# Side-chain substitutions in a minibinder against a putative pre-16S rRNA nuclease

The target was the putative pre-16S rRNA nuclease of Bacillus mycoides.

Target sequence: MRILGLDVGTKTVGVAMSDEMGWTAQGLETIRINEERGHFGFDRISELVKQYNVDKIVVGLPKNMNGTIGPRGEACQQFAENLRNLLQLEVVMWDERLSTMAAERLLISADVSRKKRKQVIDKMAAVVILQGFLDSK

Starting binder: MNGKDFKELARMWPILEDDEQMIFELFITILNMLITQIKKTKHKIRKRKYIRKLNNHLAIMRKIWLEVKPLHQ

The predicted pose of the binder on its target:
Amino acid sequence: MRILGLDVGTKTVGVAMSDEMGWTAQGLETIRINEERGHFGFDRISELVKQYNVDKIVVGLPKNMNGTIGPRGEACQQFAENLRNLLQLEVVMWDERLSTMAAERLLISADVSRKKRKQVIDKMAAVVILQGFLDSK
Amino acid sequence: MNGKDFKELARMWPILEDDEQMIFELFITILNMLITQIKKTKHKIRKRKYIRKLNNHLAIMRKIWLEVKPLHQ
């Protein structure tokens, strides 16, 4: 069973993939997107789903510090719904505190000085989301 | 990473850049998730896979730490 984990931002989507046994998550790539222009990276995600025979997608659900869902979380929910309809595949939301912190830091670190580290951060955030989901089973 | 590396990381933490802190926070989070699973897992093959993952993350974390540390000296 192959499971794809996504950390959805406004300018990037961090991607992680499970092993065939569904035990451990590994960072796969970072997809460049532009939420403001309506470019969400669905074509690339579709390619990955077909390439790796993905059975399920897990999307991080960022929450405010008080546990409520803000605009970022609502955007991630809409992203997941669009994916579910497009791919006809199970898409599950995963509540991840670190994903909320990563989204906030991505907004702050959108400054261009550390672009290489930002890609690492995006992939690792997707790993945390997916690994948390795998460990809950 | 070894115990000395973690002590150095802790001592230098306040002077690290925001993205550096975030990377090491994510590393530590993943390490803790793996350690928790290693302690809970009774399946020998699955446990061994978690241990290999843990050691690989420690090695990658050390490589990044050795790149970061000189930038602040």
């Amino acid at each position: 069973m192959r499971i794809l984990g996504l950390d959805v931002g406004t300018k990037t989507v961090g991607v992680a993939m499970s092993d065939e046994m569904g035990w451990t998550a590994q960072g796969l790539e970072t997809i460049r997107i532009n939420e403001e222009r309506g470019h969400f990276g669905f074509d690339r995600i579709s390619e990955l789903v077909k390439q790796y025979n993905v059975d399920k997608i897990v999307v991080g659900l960022p929450k405010n510090m008080n546990g409520t869902i803000g605009p970022r979380g609502e955007a991630c929910q809409q992203f997941a719904e669009n994916l579910r309809n497009l791919l006809q595949l199970e898409v599950v939301m995963w509540d991840e505190r670190l994903s909320t912190m990563a989204a906030e830091r991505l907004l702050i670190s959108a400054d261009v000085s550390r672009k290489k580290r930002k890609q690492v951060i995006d992939k690792m955030a997707a790993v945390v989301i997916l690994q948390g989901f795998l460990d809950s089973k | 990473m070894n115990g000395k590396d973690f002590k150095e990381l802790a001592r230098m933490w306040p002077i690290l850049e925001d993205d550096e802190q975030m990377i090491f926070e994510l590393f530590i989070t993943i390490l803790n998730m793996l350690i928790t699973q290693i302690k809970k897992t009774k399946h020998k093959i699955r446990k061994r896979k978690y241990i290999r993952k843990l050691n690989n993350h420690l090695a990658i974390m050390r490589k990044i730490w050795l790149e970061v540390k000189p930038l602040h000296q």

However plausible they seem, all structures and binding effects described here were computed, not measured.

## The arginine patch and the binder's third helix

Swapping in D19P was predicted to leave a far weaker binder. Near the start of the binder's second helix, D19 had rested against target R114 and formed a salt bridge with target R117. With proline, no reliable complex emerged. The aspartate's fit against these arginines probably mattered, although proline may also have disturbed the backbone. The starting design remained the incumbent, the best design so far.

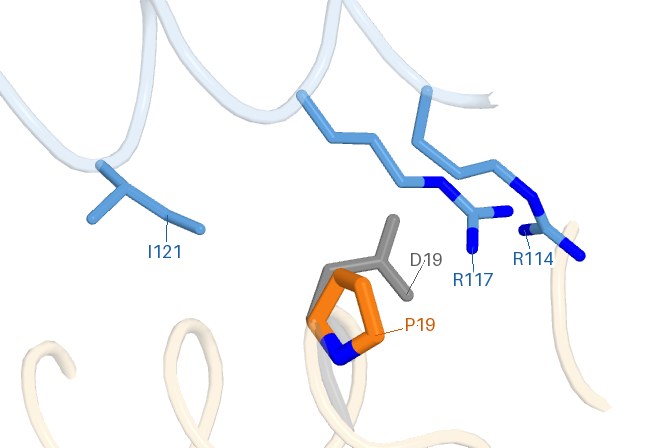
D19P laid onto the earlier pose, with the old side chain in gray, the new one in orange, and target R114, R117 and I121 in blue. In every panel, a dashed line is a polar contact in that particular model; only those that persist from model to model count as bonds in the text.

Our model estimated that I60E greatly boosted binding. Neither residue at this third-helix position made steady contact with the target. Elsewhere, binder E17 gained a salt bridge to target R117, and binder Y50 a hydrogen bond to target D135. The effect was presumably indirect, and the contacts did not reveal how it arose. This variant became the incumbent.

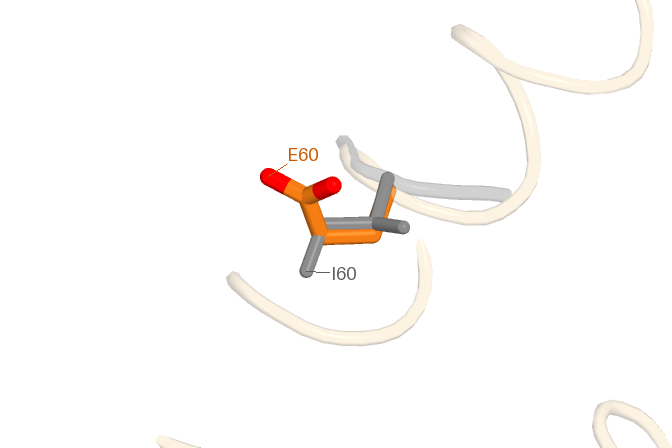
I60E, with no target residue close enough to be drawn.

## The second helix

In the M22V/E25T/M33I variant, predicted recognition of the target was far poorer. Binder M22 had lain against target R105 and I121, binder E25 had paired with R105, and binder M33 had reached target V128 and Q131. The variant could not be placed with confidence. All three replacements were β-branched, with shorter reach and lower helix propensity, so both packing and the helix may have suffered. No single substitution could be blamed.

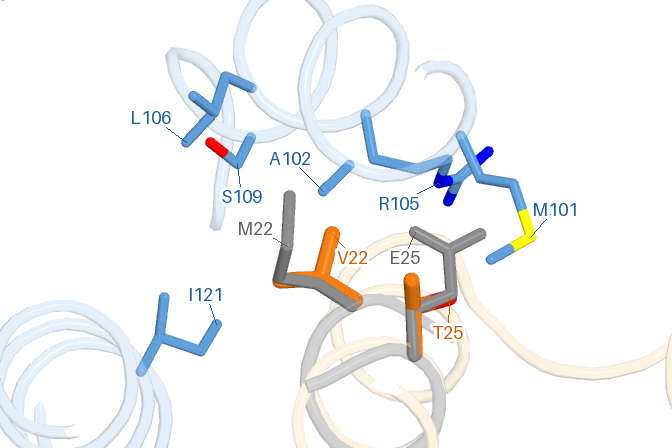
M22V and E25T laid onto the earlier pose, near target A102, R105, L106 and I121.

Against the target, D19E made for a far worse binder in the model. The incumbent's D19 had formed salt bridges with both target R114 and R117, whereas the variant had no dependable binding mode. Glutamate kept the charge and added only one methylene group, which suggested that the placement of the carboxylate mattered as well as its charge. Aspartate stayed.

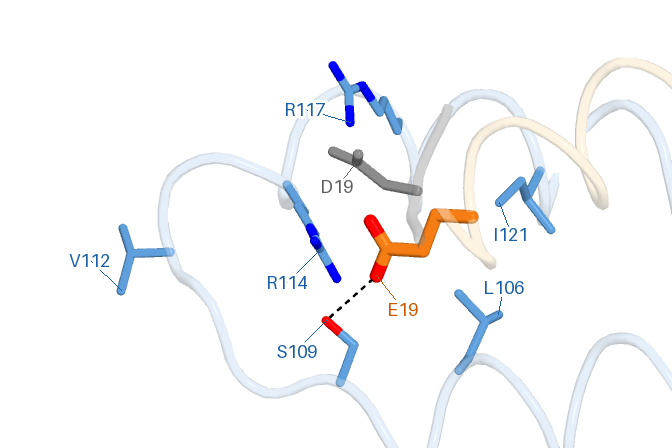
D19E with nearby target residues, including R114, R117 and I121.

## The W23 loop and the charged edges

After I45H/R46E/K53R, the binder was expected to hold the target far more loosely than the incumbent did. In the third helix, binder I45 and R46 had leaned on W23 in a target loop, while binder K53 had touched target T24 and hydrogen-bonded to the backbone of target A25. No convincing complex was found for the variant. Isoleucine and the long stem of arginine suited a tryptophan ring, so poorer packing there was a plausible cause, though not an isolated one.

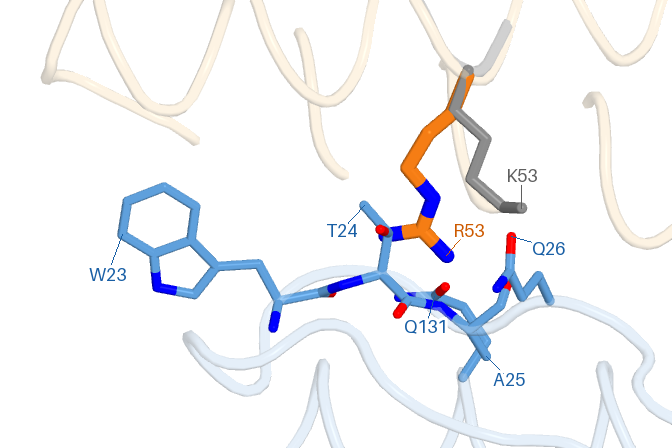
K53R laid onto the earlier pose, near target W23, T24, A25 and Q26.

In this binder, D18P/R46K/K49Y reduced predicted binding. Binder position 18 only grazed the target before and after, and K46 met target W23 as arginine had. Binder Y49 spread across target D19, M21, W23 and T24 but gave up the lysine's salt bridge to target D19. The two polar links that had appeared with I60E also vanished. Broader packing apparently did not repay these losses, and the incumbent stood.

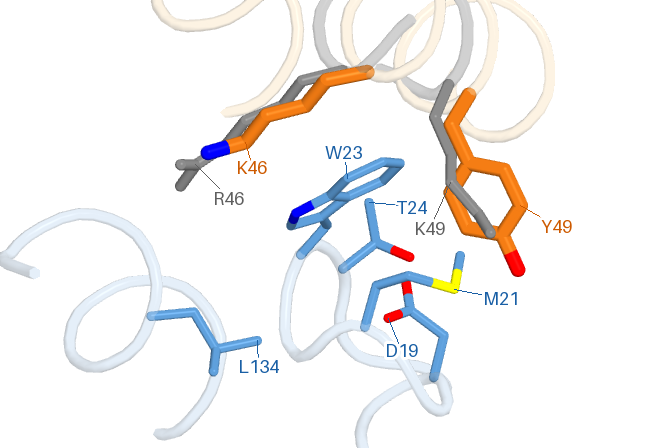
K49Y and R46K near target D19, M21, W23, T24 and L134.

Swapping in E20Q left a far weaker binder by prediction. Binder E20, in the second helix, had lain against target R117 and formed a salt bridge with it. Glutamine offered nearly the same shape without the charge, yet the binder's position on the target became uncertain. This incumbent therefore seemed to depend on that charge pair.

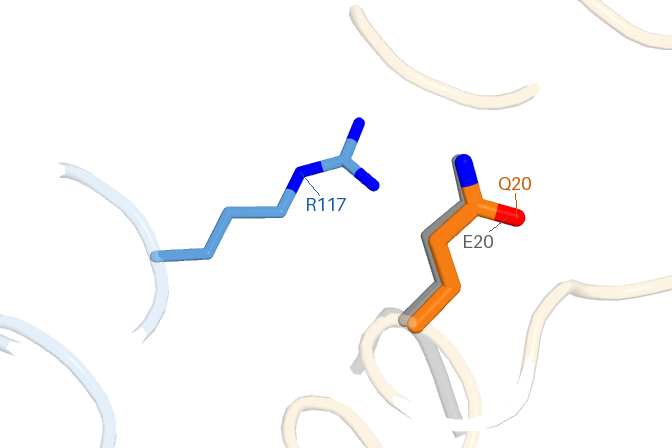
E20Q laid onto the earlier pose, beside target R117.

Our model estimated that K49Y alone diminished binding. Tyrosine again added contacts with target M21 and T24 while forfeiting the salt bridge to target D19. The polar links from binder E17, Y50 and K53 to target R117, D135 and A25, respectively, were lost too. K49Y was thus enough to cause a setback in this background, possibly because the lysine's charge pair helped position the binder.

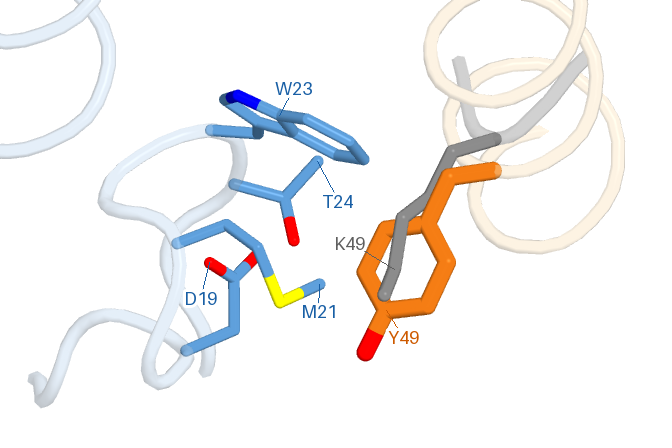
K49Y near target D19, M21, W23 and T24.

In the E17W/Q37N/K49F variant, computed recognition of the target was better. Binder loop residue 17 traded salt bridges with target R114 and R117 for glancing tryptophan contacts. Binder N37 hydrogen-bonded to target D135, which glutamine had simply rested against. Binder F49 kept contact with target W23 but not with target D19. The salt bridges from binder E20 to target R117 and from binder E25 to target R105 also disappeared. With so much lost, the contacts did not readily explain the gain. All three substitutions passed into the new incumbent.

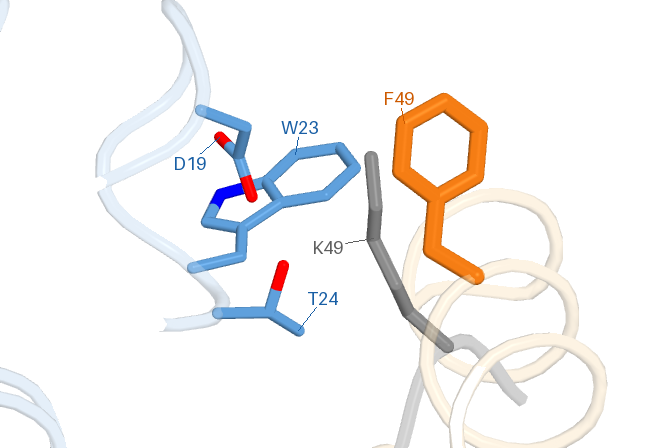
K49F near target D19, W23 and T24.

## The target's C-terminal helix and the neighbouring loop

Against the target, M33S made for a far worse predicted binder. Methionine had covered target V128 and Q131, whereas serine hydrogen-bonded to target D135, and binder I30 lost contact with target M124. Binder E20 and E25 recovered their salt bridges without rescuing the variant. The likely lesson, consistent with the earlier variant containing M33I, was that this site needed a long nonpolar side chain.

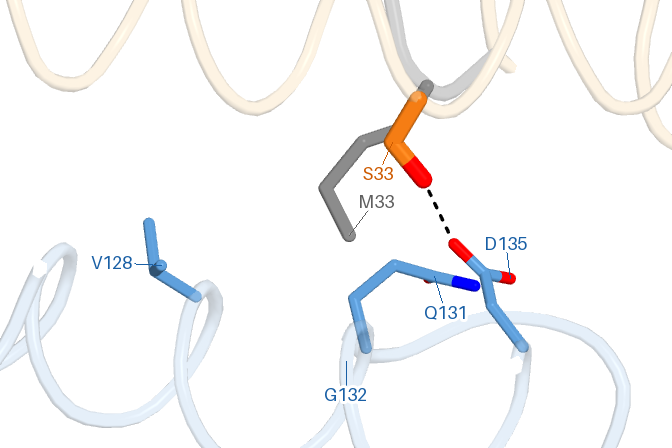
M33S near target V128, Q131, G132 and D135.

After N37Q/F49Y/K53S, the modelled binder held the target more tightly than the incumbent did. Binder Q37 returned to resting on target D135. Binder Y49 lay along target D19, E20, M21 and W23 and hydrogen-bonded to target E20. The small binder S53 still touched target T24 but lacked the lysine's hydrogen bond to target Q26, while binder H57 gained one to the backbone of target A25.

This variant became the incumbent. It differed from the unsuccessful K49Y variant only by E17W and K53S, so the value of tyrosine may have depended on the residues accompanying it.

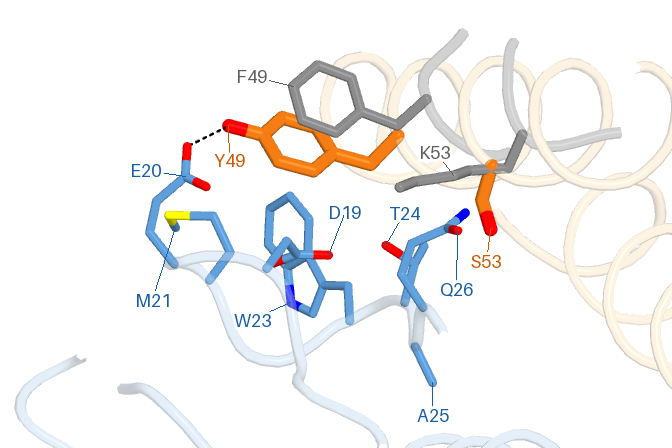
F49Y and K53S near target D19, E20, M21, W23, T24, A25 and Q26.

In this binder, F27Y did not appreciably alter predicted binding. Both rings sat against target M124 from the second helix, and the added hydroxyl found no hydrogen-bonding partner on the target. The shared aromatic ring was presumably what counted, and the incumbent kept phenylalanine.

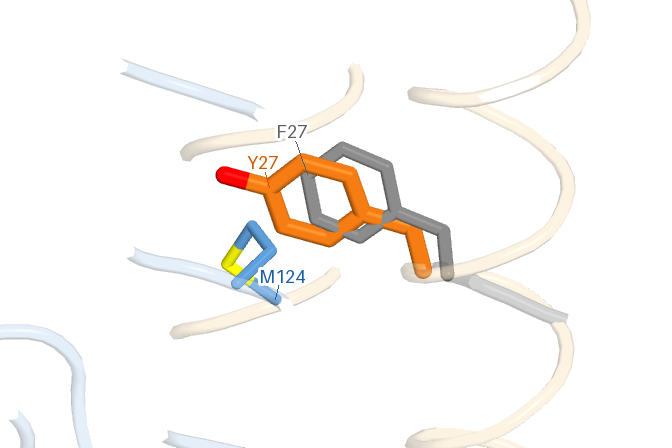
F27Y beside target M124.

Swapping in R46K was predicted to leave an about equally good binder. Lysine lay against target W23 just as arginine had, suggesting that either long, positively charged side chain could serve beside the ring. The substitution was not carried forward.

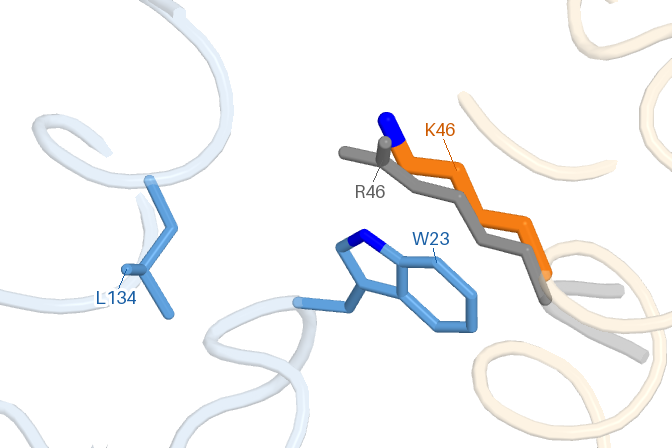
R46K near target W23 and L134.

## Around target R117 and I121

Our model estimated that D19I/L34I/S53N diminished binding. Binder I19 still touched target R117 but could not form the aspartate's salt bridge, and binder position 34 lost its faint contact with target Q131. Binder N53 added hydrogen bonds to target Q26 and the backbone of target A25. Packing shifted elsewhere, with some gains, but binder W17 left target R117 and binder F27 left target M124. The lost salt bridge may have outweighed the new bonds, although the three effects were not separated.

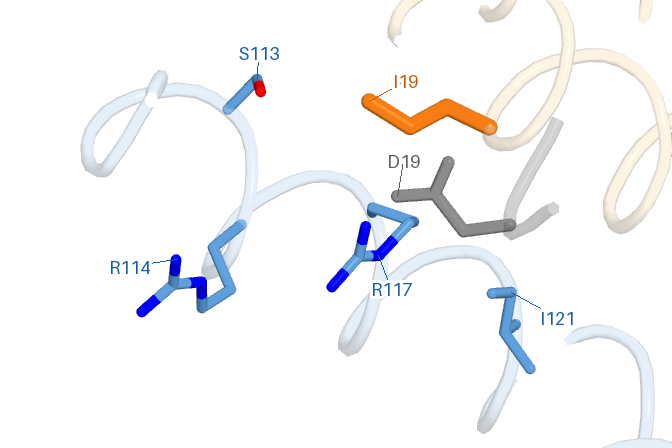
D19I near target S113, R114, R117 and I121.

In the E20S/L26K/Y50N variant, predicted recognition of the target was far poorer. Binder E20 had only brushed target R117 in this incumbent, but binder L26 had nestled against target I121 and M124, and binder Y50 against target W23 and T24. The variant yielded no trustworthy arrangement. Placing a charge in a nonpolar patch and removing an aromatic ring were both plausible causes.

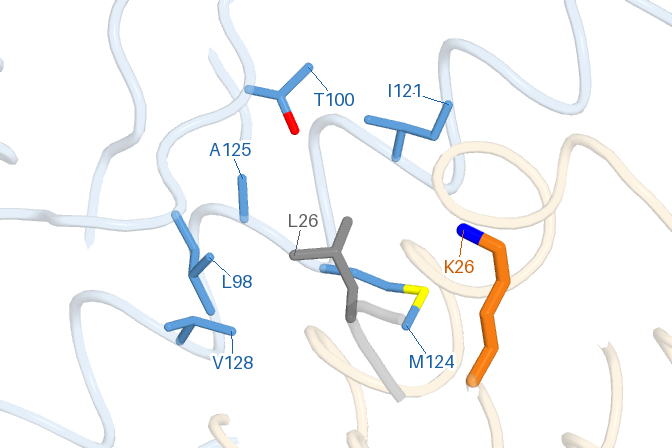
L26K laid onto the earlier pose, near target L98, I121, M124, A125 and V128.

Against the target, E20R made for a worse binder in the model. Where glutamate had made only slight contact, arginine pressed against target R117 and brought two positive charges close together. Binder W17 also lost its contact with R117. Repulsion was the likely explanation, and the incumbent was retained.

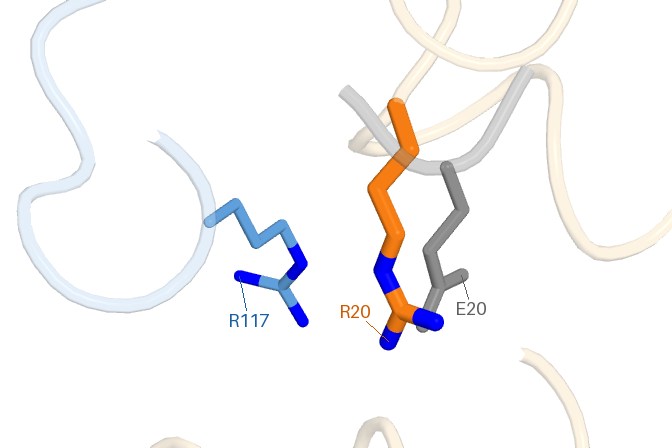
E20R beside target R117, with the old binder laid onto the new pose.

## The whole interface

The best design overall carried E17W/K49Y/K53S/I60E relative to the start. It was predicted to bind far better than the starting binder, and its interface was modelled with confidence.

Final binder: MNGKDFKELARMWPILWDDEQMIFELFITILNMLITQIKKTKHKIRKRYYIRSLNNHLAEMRKIWLEVKPLHQ

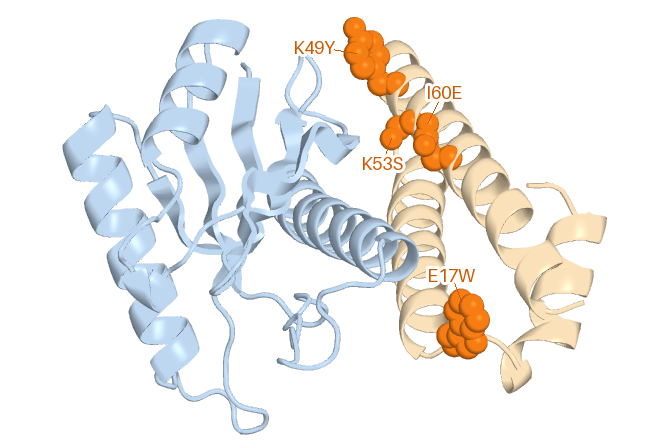
The final complex, with the target in pale blue, the binder in pale orange, and side chains that differ from the start as orange spheres.

The predictions favored a largely nonpolar face on the binder's second helix, with M22, I23, L26, F27, T29 and I30 covering target L98 and the helical surface from V120 to V128. Binder M33 and Q37 extended that face to target Q131 and D135. Position 33 did best with long, nonpolar methionine, while position 27 accepted phenylalanine or tyrosine. Beside target R117, the favored binder residues were aspartate at 19 and glutamate at 20, accompanied in the best design by W17.

Around target W23, the predictions favored binder I45, arginine or lysine at 46, and aromatic Y50. Tyrosine at 49 did well alongside W17 and the small S53, with binder H57 bonding to the target backbone, but not as a lone replacement for lysine. Glutamate was strongly preferred to isoleucine at binder position 60, despite making no steady contact.

The predictions argued against proline or even glutamate at binder position 19, glutamine or a positive charge at 20, and serine at 33. More tentatively, since these came in groups, they also disfavored β-branched replacements at 22, 25 and 33, a charge at 26, and shorter or more polar side chains at 45, 46 and 50, facing target W23.